User: What surface of nicotinamidase does this 83-residue minibinder cover?

Target: MRALVVVDYQNDFVDGSLGGPDAVAIEGAVCARMSEYLGAGDAVFVTMDTHGPDYPDTREGVMLPVSHCVRGTDGWMLHGRVGEIASRGGCTVIEKNTFGCSLLLRELAPFDSIELCGVATNVCVLANAVIARTANPQARIVVRRDCVASYDRDLGEKALDVMASLQVEVL

Starting binder: SELRARVDRRLAQVVEASRGKGTLQELQARLQAALKELKAEAKEEYADDPEEGVSASSLNAELNGKVRDRLIEVAAERRRAEQ

Expert: Mostly loops. Binder helix 2 lies against target P56 and P65 to S67, while helix 3 spans target D15 to P21, L64 to V66, and Y151. The structures and binding effects are all computed, with no binder made or assayed. The starting binder is our initial working design.

User: What does Q28->P with A61->G do?

Expert: This candidate is predicted to impair binding greatly, leaving no reliable pose. Binder Q28 touches target V66 and hydrogen-bonds to the S67 backbone, while binder A61 sits against target D15, G20 and P21. Proline and glycine both tend to destabilize helices, so either could be responsible.

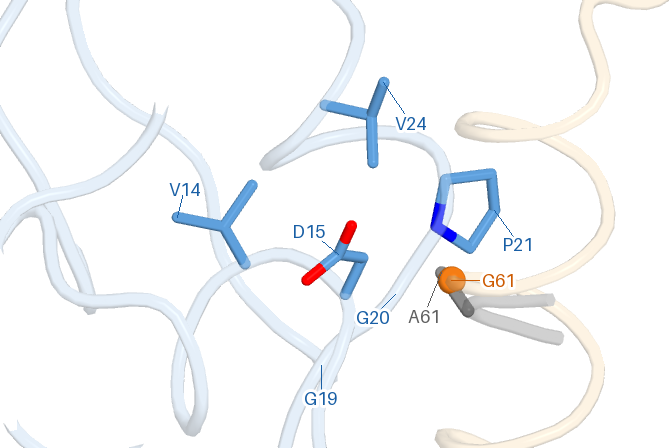
A61->G near target D15, G20 and P21, with the old side chain gray, the new orange and target residues blue. Each close-up shows one of several predicted models, with close polar atoms joined by dashes; only those that persist from model to model count as bonds in the text.

User: And Q32->M?

Expert: The predicted effect is negative. In helix 2, glutamine grazes target S17, whereas methionine finds no lasting contact. Binder A61 also loses target P21, perhaps reflecting a small shift in fit.

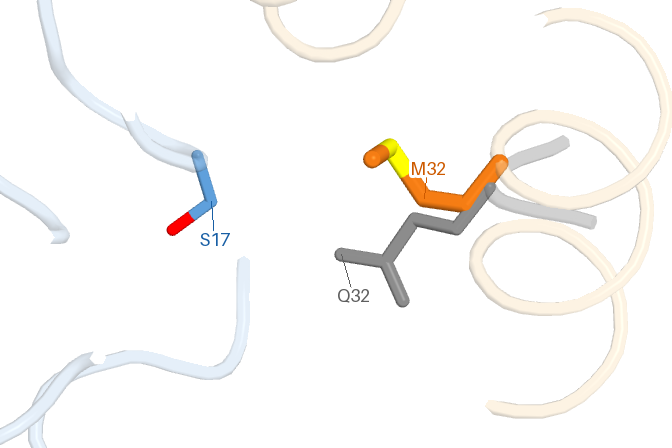
Q32->M beside target S17.

User: What about E62->Y with N64->K?

Expert: The pair is predicted to impair binding severely, and placement becomes uncertain. Binder E62 only brushes target P21, but N64 hydrogen-bonds to the target's D15 backbone and rests on G16. A long, charged lysine may fit there poorly, though tyrosine could contribute.

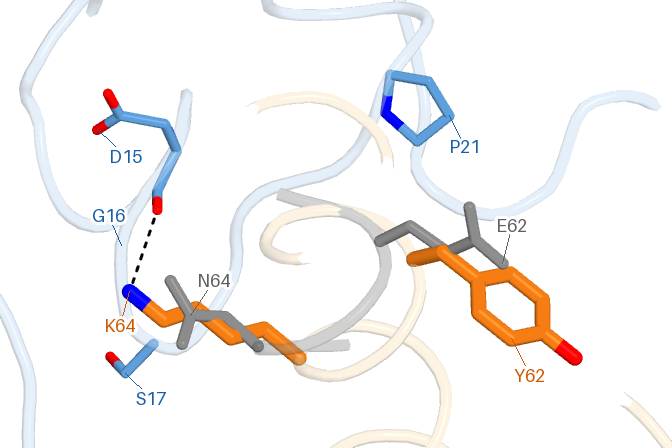
N64->K and E62->Y near target D15, G16 and P21.

User: E2->D with Q28->A?

Expert: The predicted effect is strongly negative, with no dependable pose. Binder E2, in helix 1, has no stable contact, so suspicion falls on alanine, which cannot reproduce glutamine's hydrogen bond to target S67.

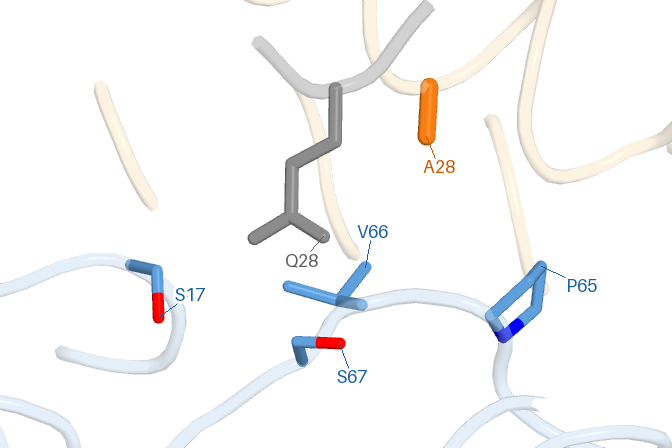
Q28->A beside target V66 and S67.

User: How does L24->F with Q28->S fare?

Expert: It is predicted to impair binding sharply, and no clear arrangement emerges. Binder L24, in helix 2, rests on target P65. Serine is polar but may be too short to reach target S67; phenylalanine's share is unresolved.

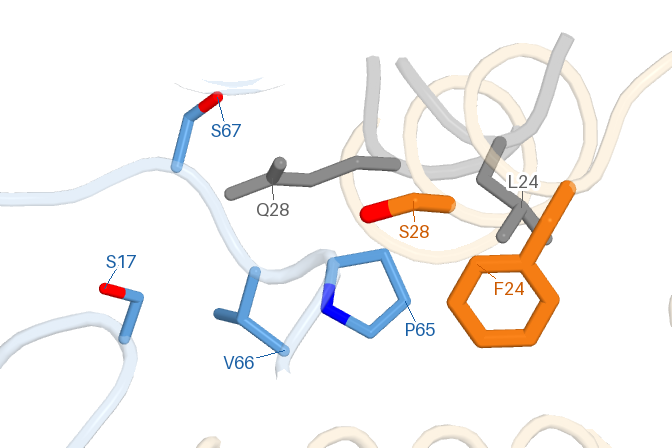
Q28->S and L24->F near target P65, V66 and S67.

User: N64->L with R68->L?

Expert: The predicted effect is very negative, without a trustworthy pose. Binder R68, in helix 3, lies against target L18 and Y151 and hydrogen-bonds to the G19 backbone. Leucine side chains can supply neither that bond nor the one to target D15.

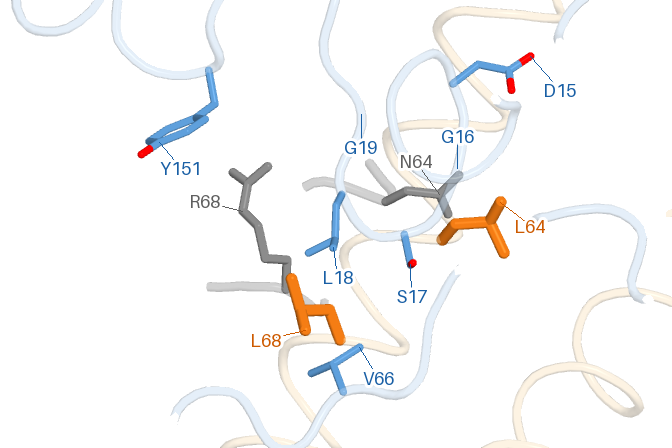
R68->L and N64->L near target D15, L18, G19 and Y151.

User: S58->E with N64->F?

Expert: This candidate is predicted to impair binding. Glutamate settles against target V24, and phenylalanine covers target G16 and S17, while binder N60 takes over the bond to the target's D15 backbone. However, binder A61, R68 and I72 lose target P21, Y151 and L64 respectively, which may outweigh the gains.

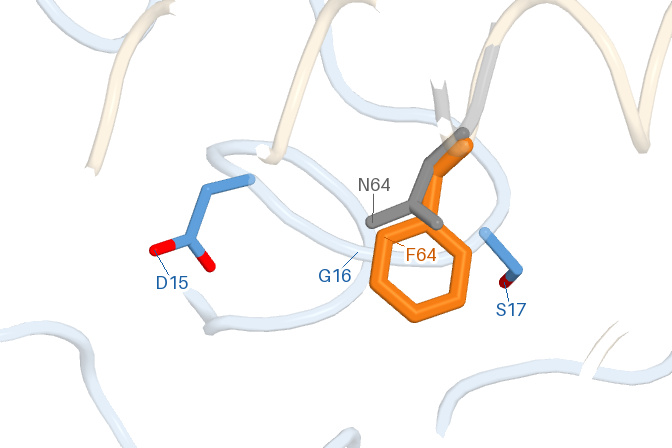
N64->F beside target D15, G16 and S17.

User: What happens with L24->N and R68->A?

Expert: The predicted effect is neutral, so the working design stays. Asparagine still contacts target P65. Alanine loses the bond to target G19 and only skims S17, L18 and V66, while binder E62 replaces A61 against target P21. The arginine thus seems dispensable in this pairing.

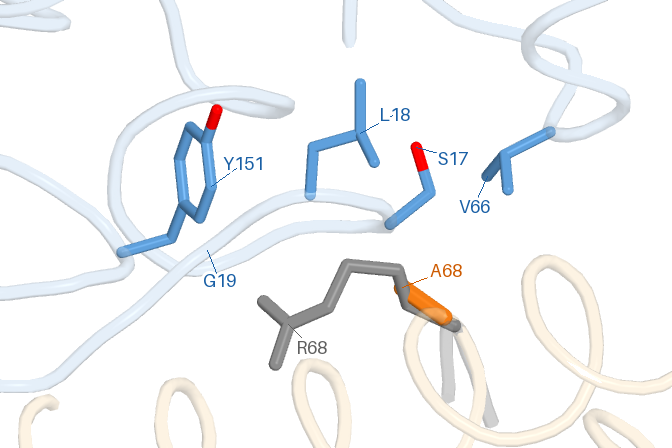
R68->A near target L18, G19 and Y151.

User: L24->I with E62->W?

Expert: Together they are predicted to impair binding. Isoleucine keeps target P65, tryptophan loses glutamate's faint touch on target P21, and binder N60 gains target D15. These small changes do not clearly explain the result.

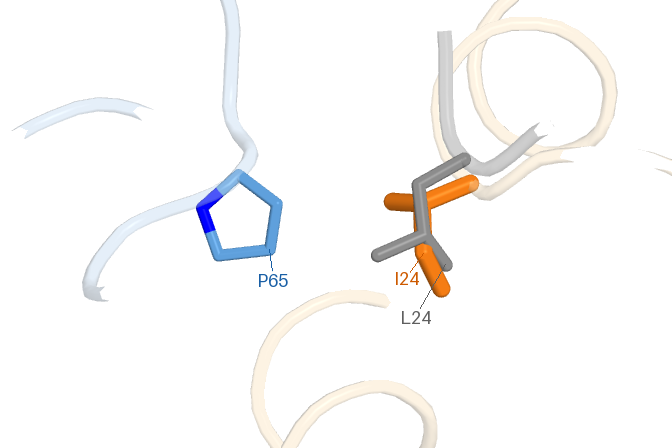
L24->I beside target P65.

User: And L24->W?

Expert: It is predicted to improve binding, and joins the working design. Where leucine meets only target P65, tryptophan also reaches Y55, P56, V66 and S67. Its broad, flat ring probably suits this proline-containing patch by burying more surface.

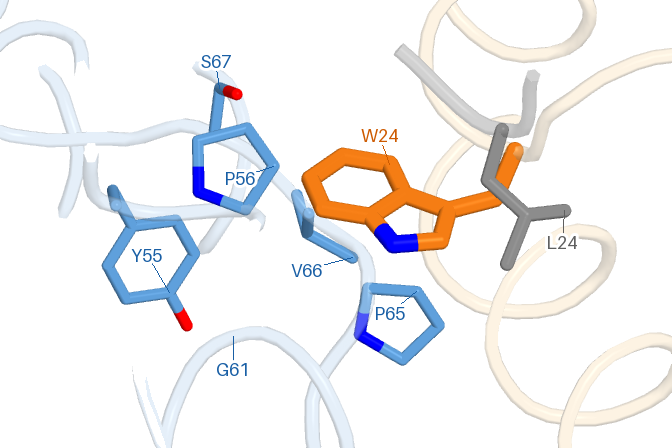
L24->W among target Y55, P56, P65, V66 and S67.

User: Q28->S with R79->L?

Expert: The predicted effect is strongly negative, with placement unresolved. Binder R79, late in helix 3, merely grazes target V62 and M63. Shortening binder Q28 again plausibly costs the bond to target S67, although the mutations are not separated.

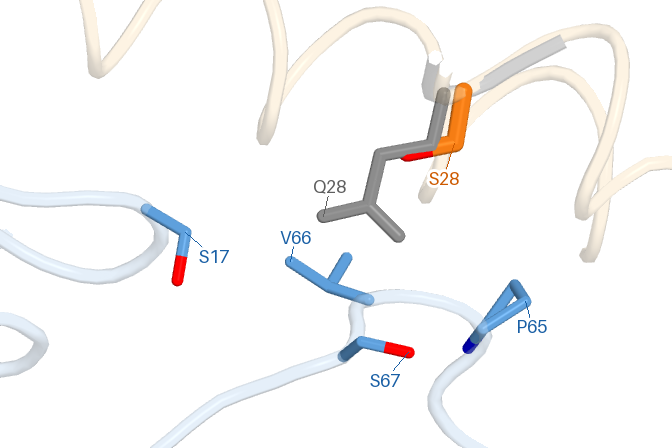
Q28->S near target V66 and S67, overlaid on the earlier design's pose.

User: Q28->Y with A61->T?

Expert: These are predicted to impair binding greatly, leaving no credible pose. Tyrosine may miss glutamine's hydrogen-bond geometry at target S67, and branched threonine may crowd target D15, G20 and P21, where alanine fits.

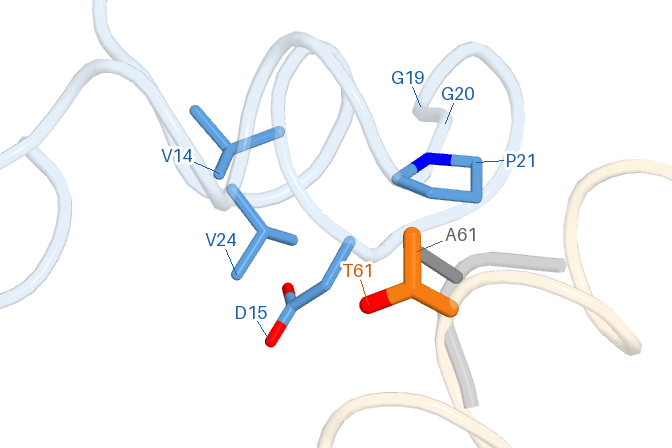
A61->T near target D15, G20 and P21, overlaid on the earlier design's pose.

User: What about W24->L with L59->N?

Expert: The predicted effect is very negative, and the pose becomes unreliable. Leucine gives up the ring spanning target Y55 and P65, yet the starting binder docks with leucine there. That implicates L59->N too, perhaps through the binder's fold, since this helix 3 position has no lasting target contact.

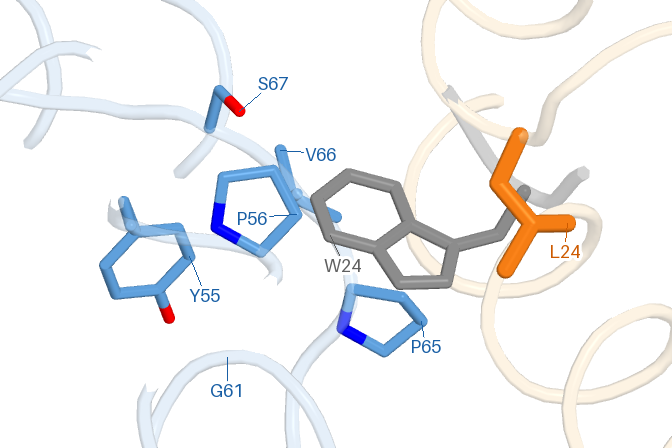
W24->L near target Y55, P56 and P65.

User: N64->L alone?

Expert: It is predicted to impair binding severely, with no settled pose. Leucine resembles asparagine in size but lacks its amide, suggesting that the hydrogen bond to the target's D15 backbone matters. The earlier phenylalanine candidate may retain its pose because binder N60 supplies that bond.

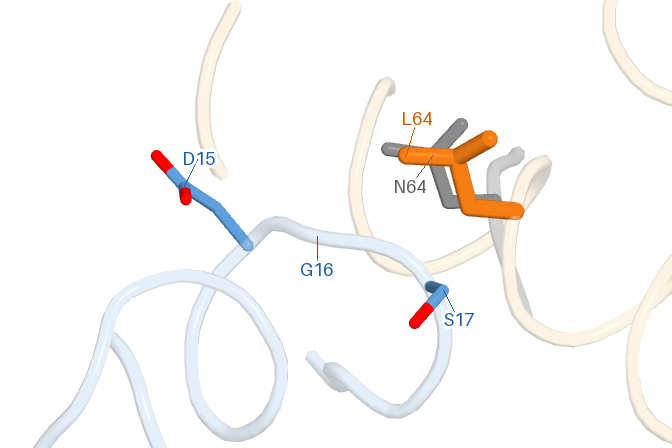
N64->L beside target D15, G16 and S17.

User: L71->F?

Expert: The predicted effect is sharply negative, and docking becomes uncertain. Binder L71, in helix 3, makes a hydrophobic contact with target V66. Phenylalanine is also hydrophobic, so its larger, rigid shape is the likely problem.

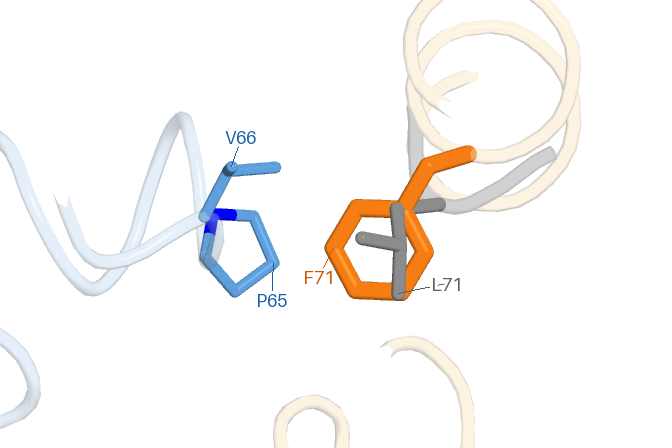
L71->F beside target P65 and V66.

User: How about E52->S with I72->L?

Expert: This candidate is predicted to improve binding, and both mutations enter the working design. Binder position 52, in a loop, has no stable contact either way. In helix 3, isoleucine rests on target L64, whereas leucine only brushes L64, V66 and Y151. The contacts do not explain the gain, though leucine generally suits helices better.

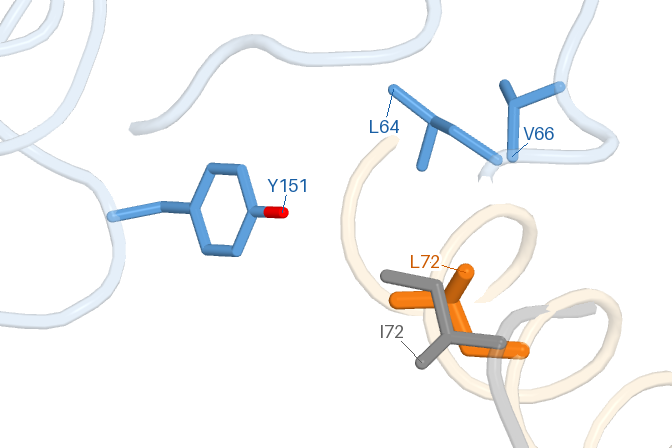
I72->L near target L64, V66 and Y151.

User: S57->E with R68->H?

Expert: The predicted effect is strongly negative, with no dependable placement. Binder S57 lightly touches target D15 and V24, so glutamate could repel that aspartate. Histidine may miss the bond to target G19, but alanine's earlier tolerance suggests that loss alone is insufficient.

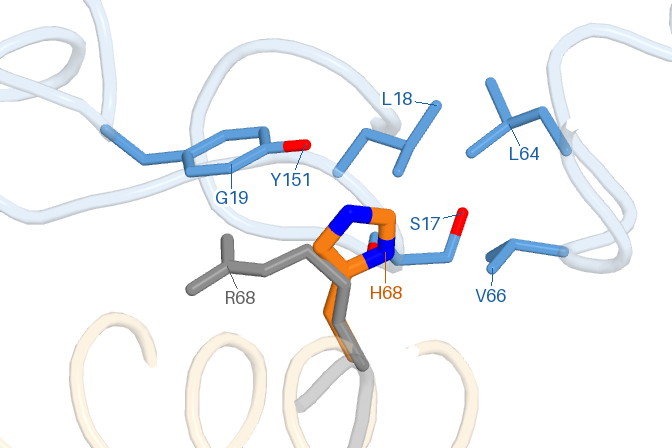
R68->H near target L18, G19 and Y151, overlaid on the earlier design's pose.

User: Q25->H with S58->M?

Expert: They are predicted to improve binding, and both are kept. Histidine, in helix 2, retains glutamine's contact with target P56. Serine only skims target P21 and V24, while methionine lies against both and A25, a plausible hydrophobic match. Binder W24 also gains target G61, and binder S57 settles against target D15 and V24. Neither mutation can take sole credit.

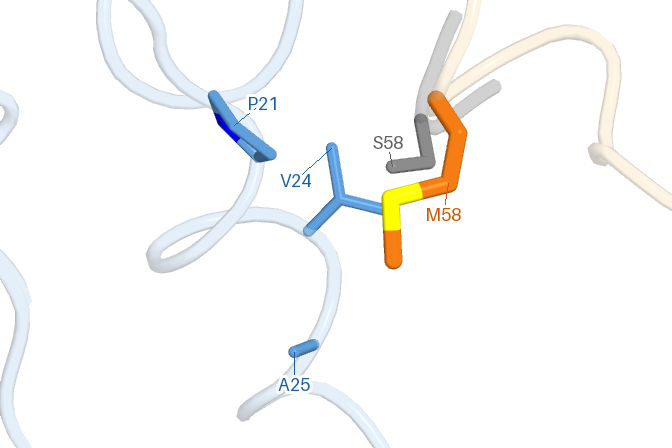
S58->M beside target P21, V24 and A25.

User: Which design is best overall?

Expert: The one carrying L24->W, Q25->H, E52->S, S58->M and I72->L. Together these are predicted to improve binding greatly over the start, with a confidently modelled interface.

Final binder: SELRARVDRRLAQVVEASRGKGTWHELQARLQAALKELKAEAKEEYADDPESGVSASMLNAELNGKVRDRLLEVAAERRRAEQ

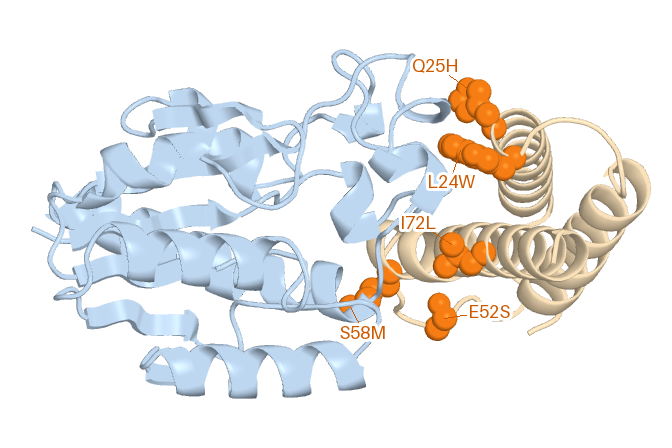
The final complex, with the target pale blue, the binder pale orange and the mutated side chains as orange spheres.

User: What does this target want from a binder?

Expert: On helix 2, the predictions favor a broad tryptophan ring at 24, covering the patch around target P56 and P65, and glutamine at 28, reaching the target's S67 backbone. Every candidate replacing that glutamine fares far worse, although each carries a second mutation.

On helix 3, they favor asparagine at 64 for the target's D15 backbone, leucine at 71 against target V66, and probably a small alanine at 61. Methionine at 58, on the target's nonpolar P21, V24 and A25, and leucine at 72, which ends up against target P65, are supported only as members of pairs. Binder R68 contributes contacts but appears replaceable in at least one setting.

The predictions argue against leucine at binder position 64 and phenylalanine at 71. More tentatively, they disfavor helix breakers at the interface, a negative charge facing target D15, and a polar replacement for binder L59.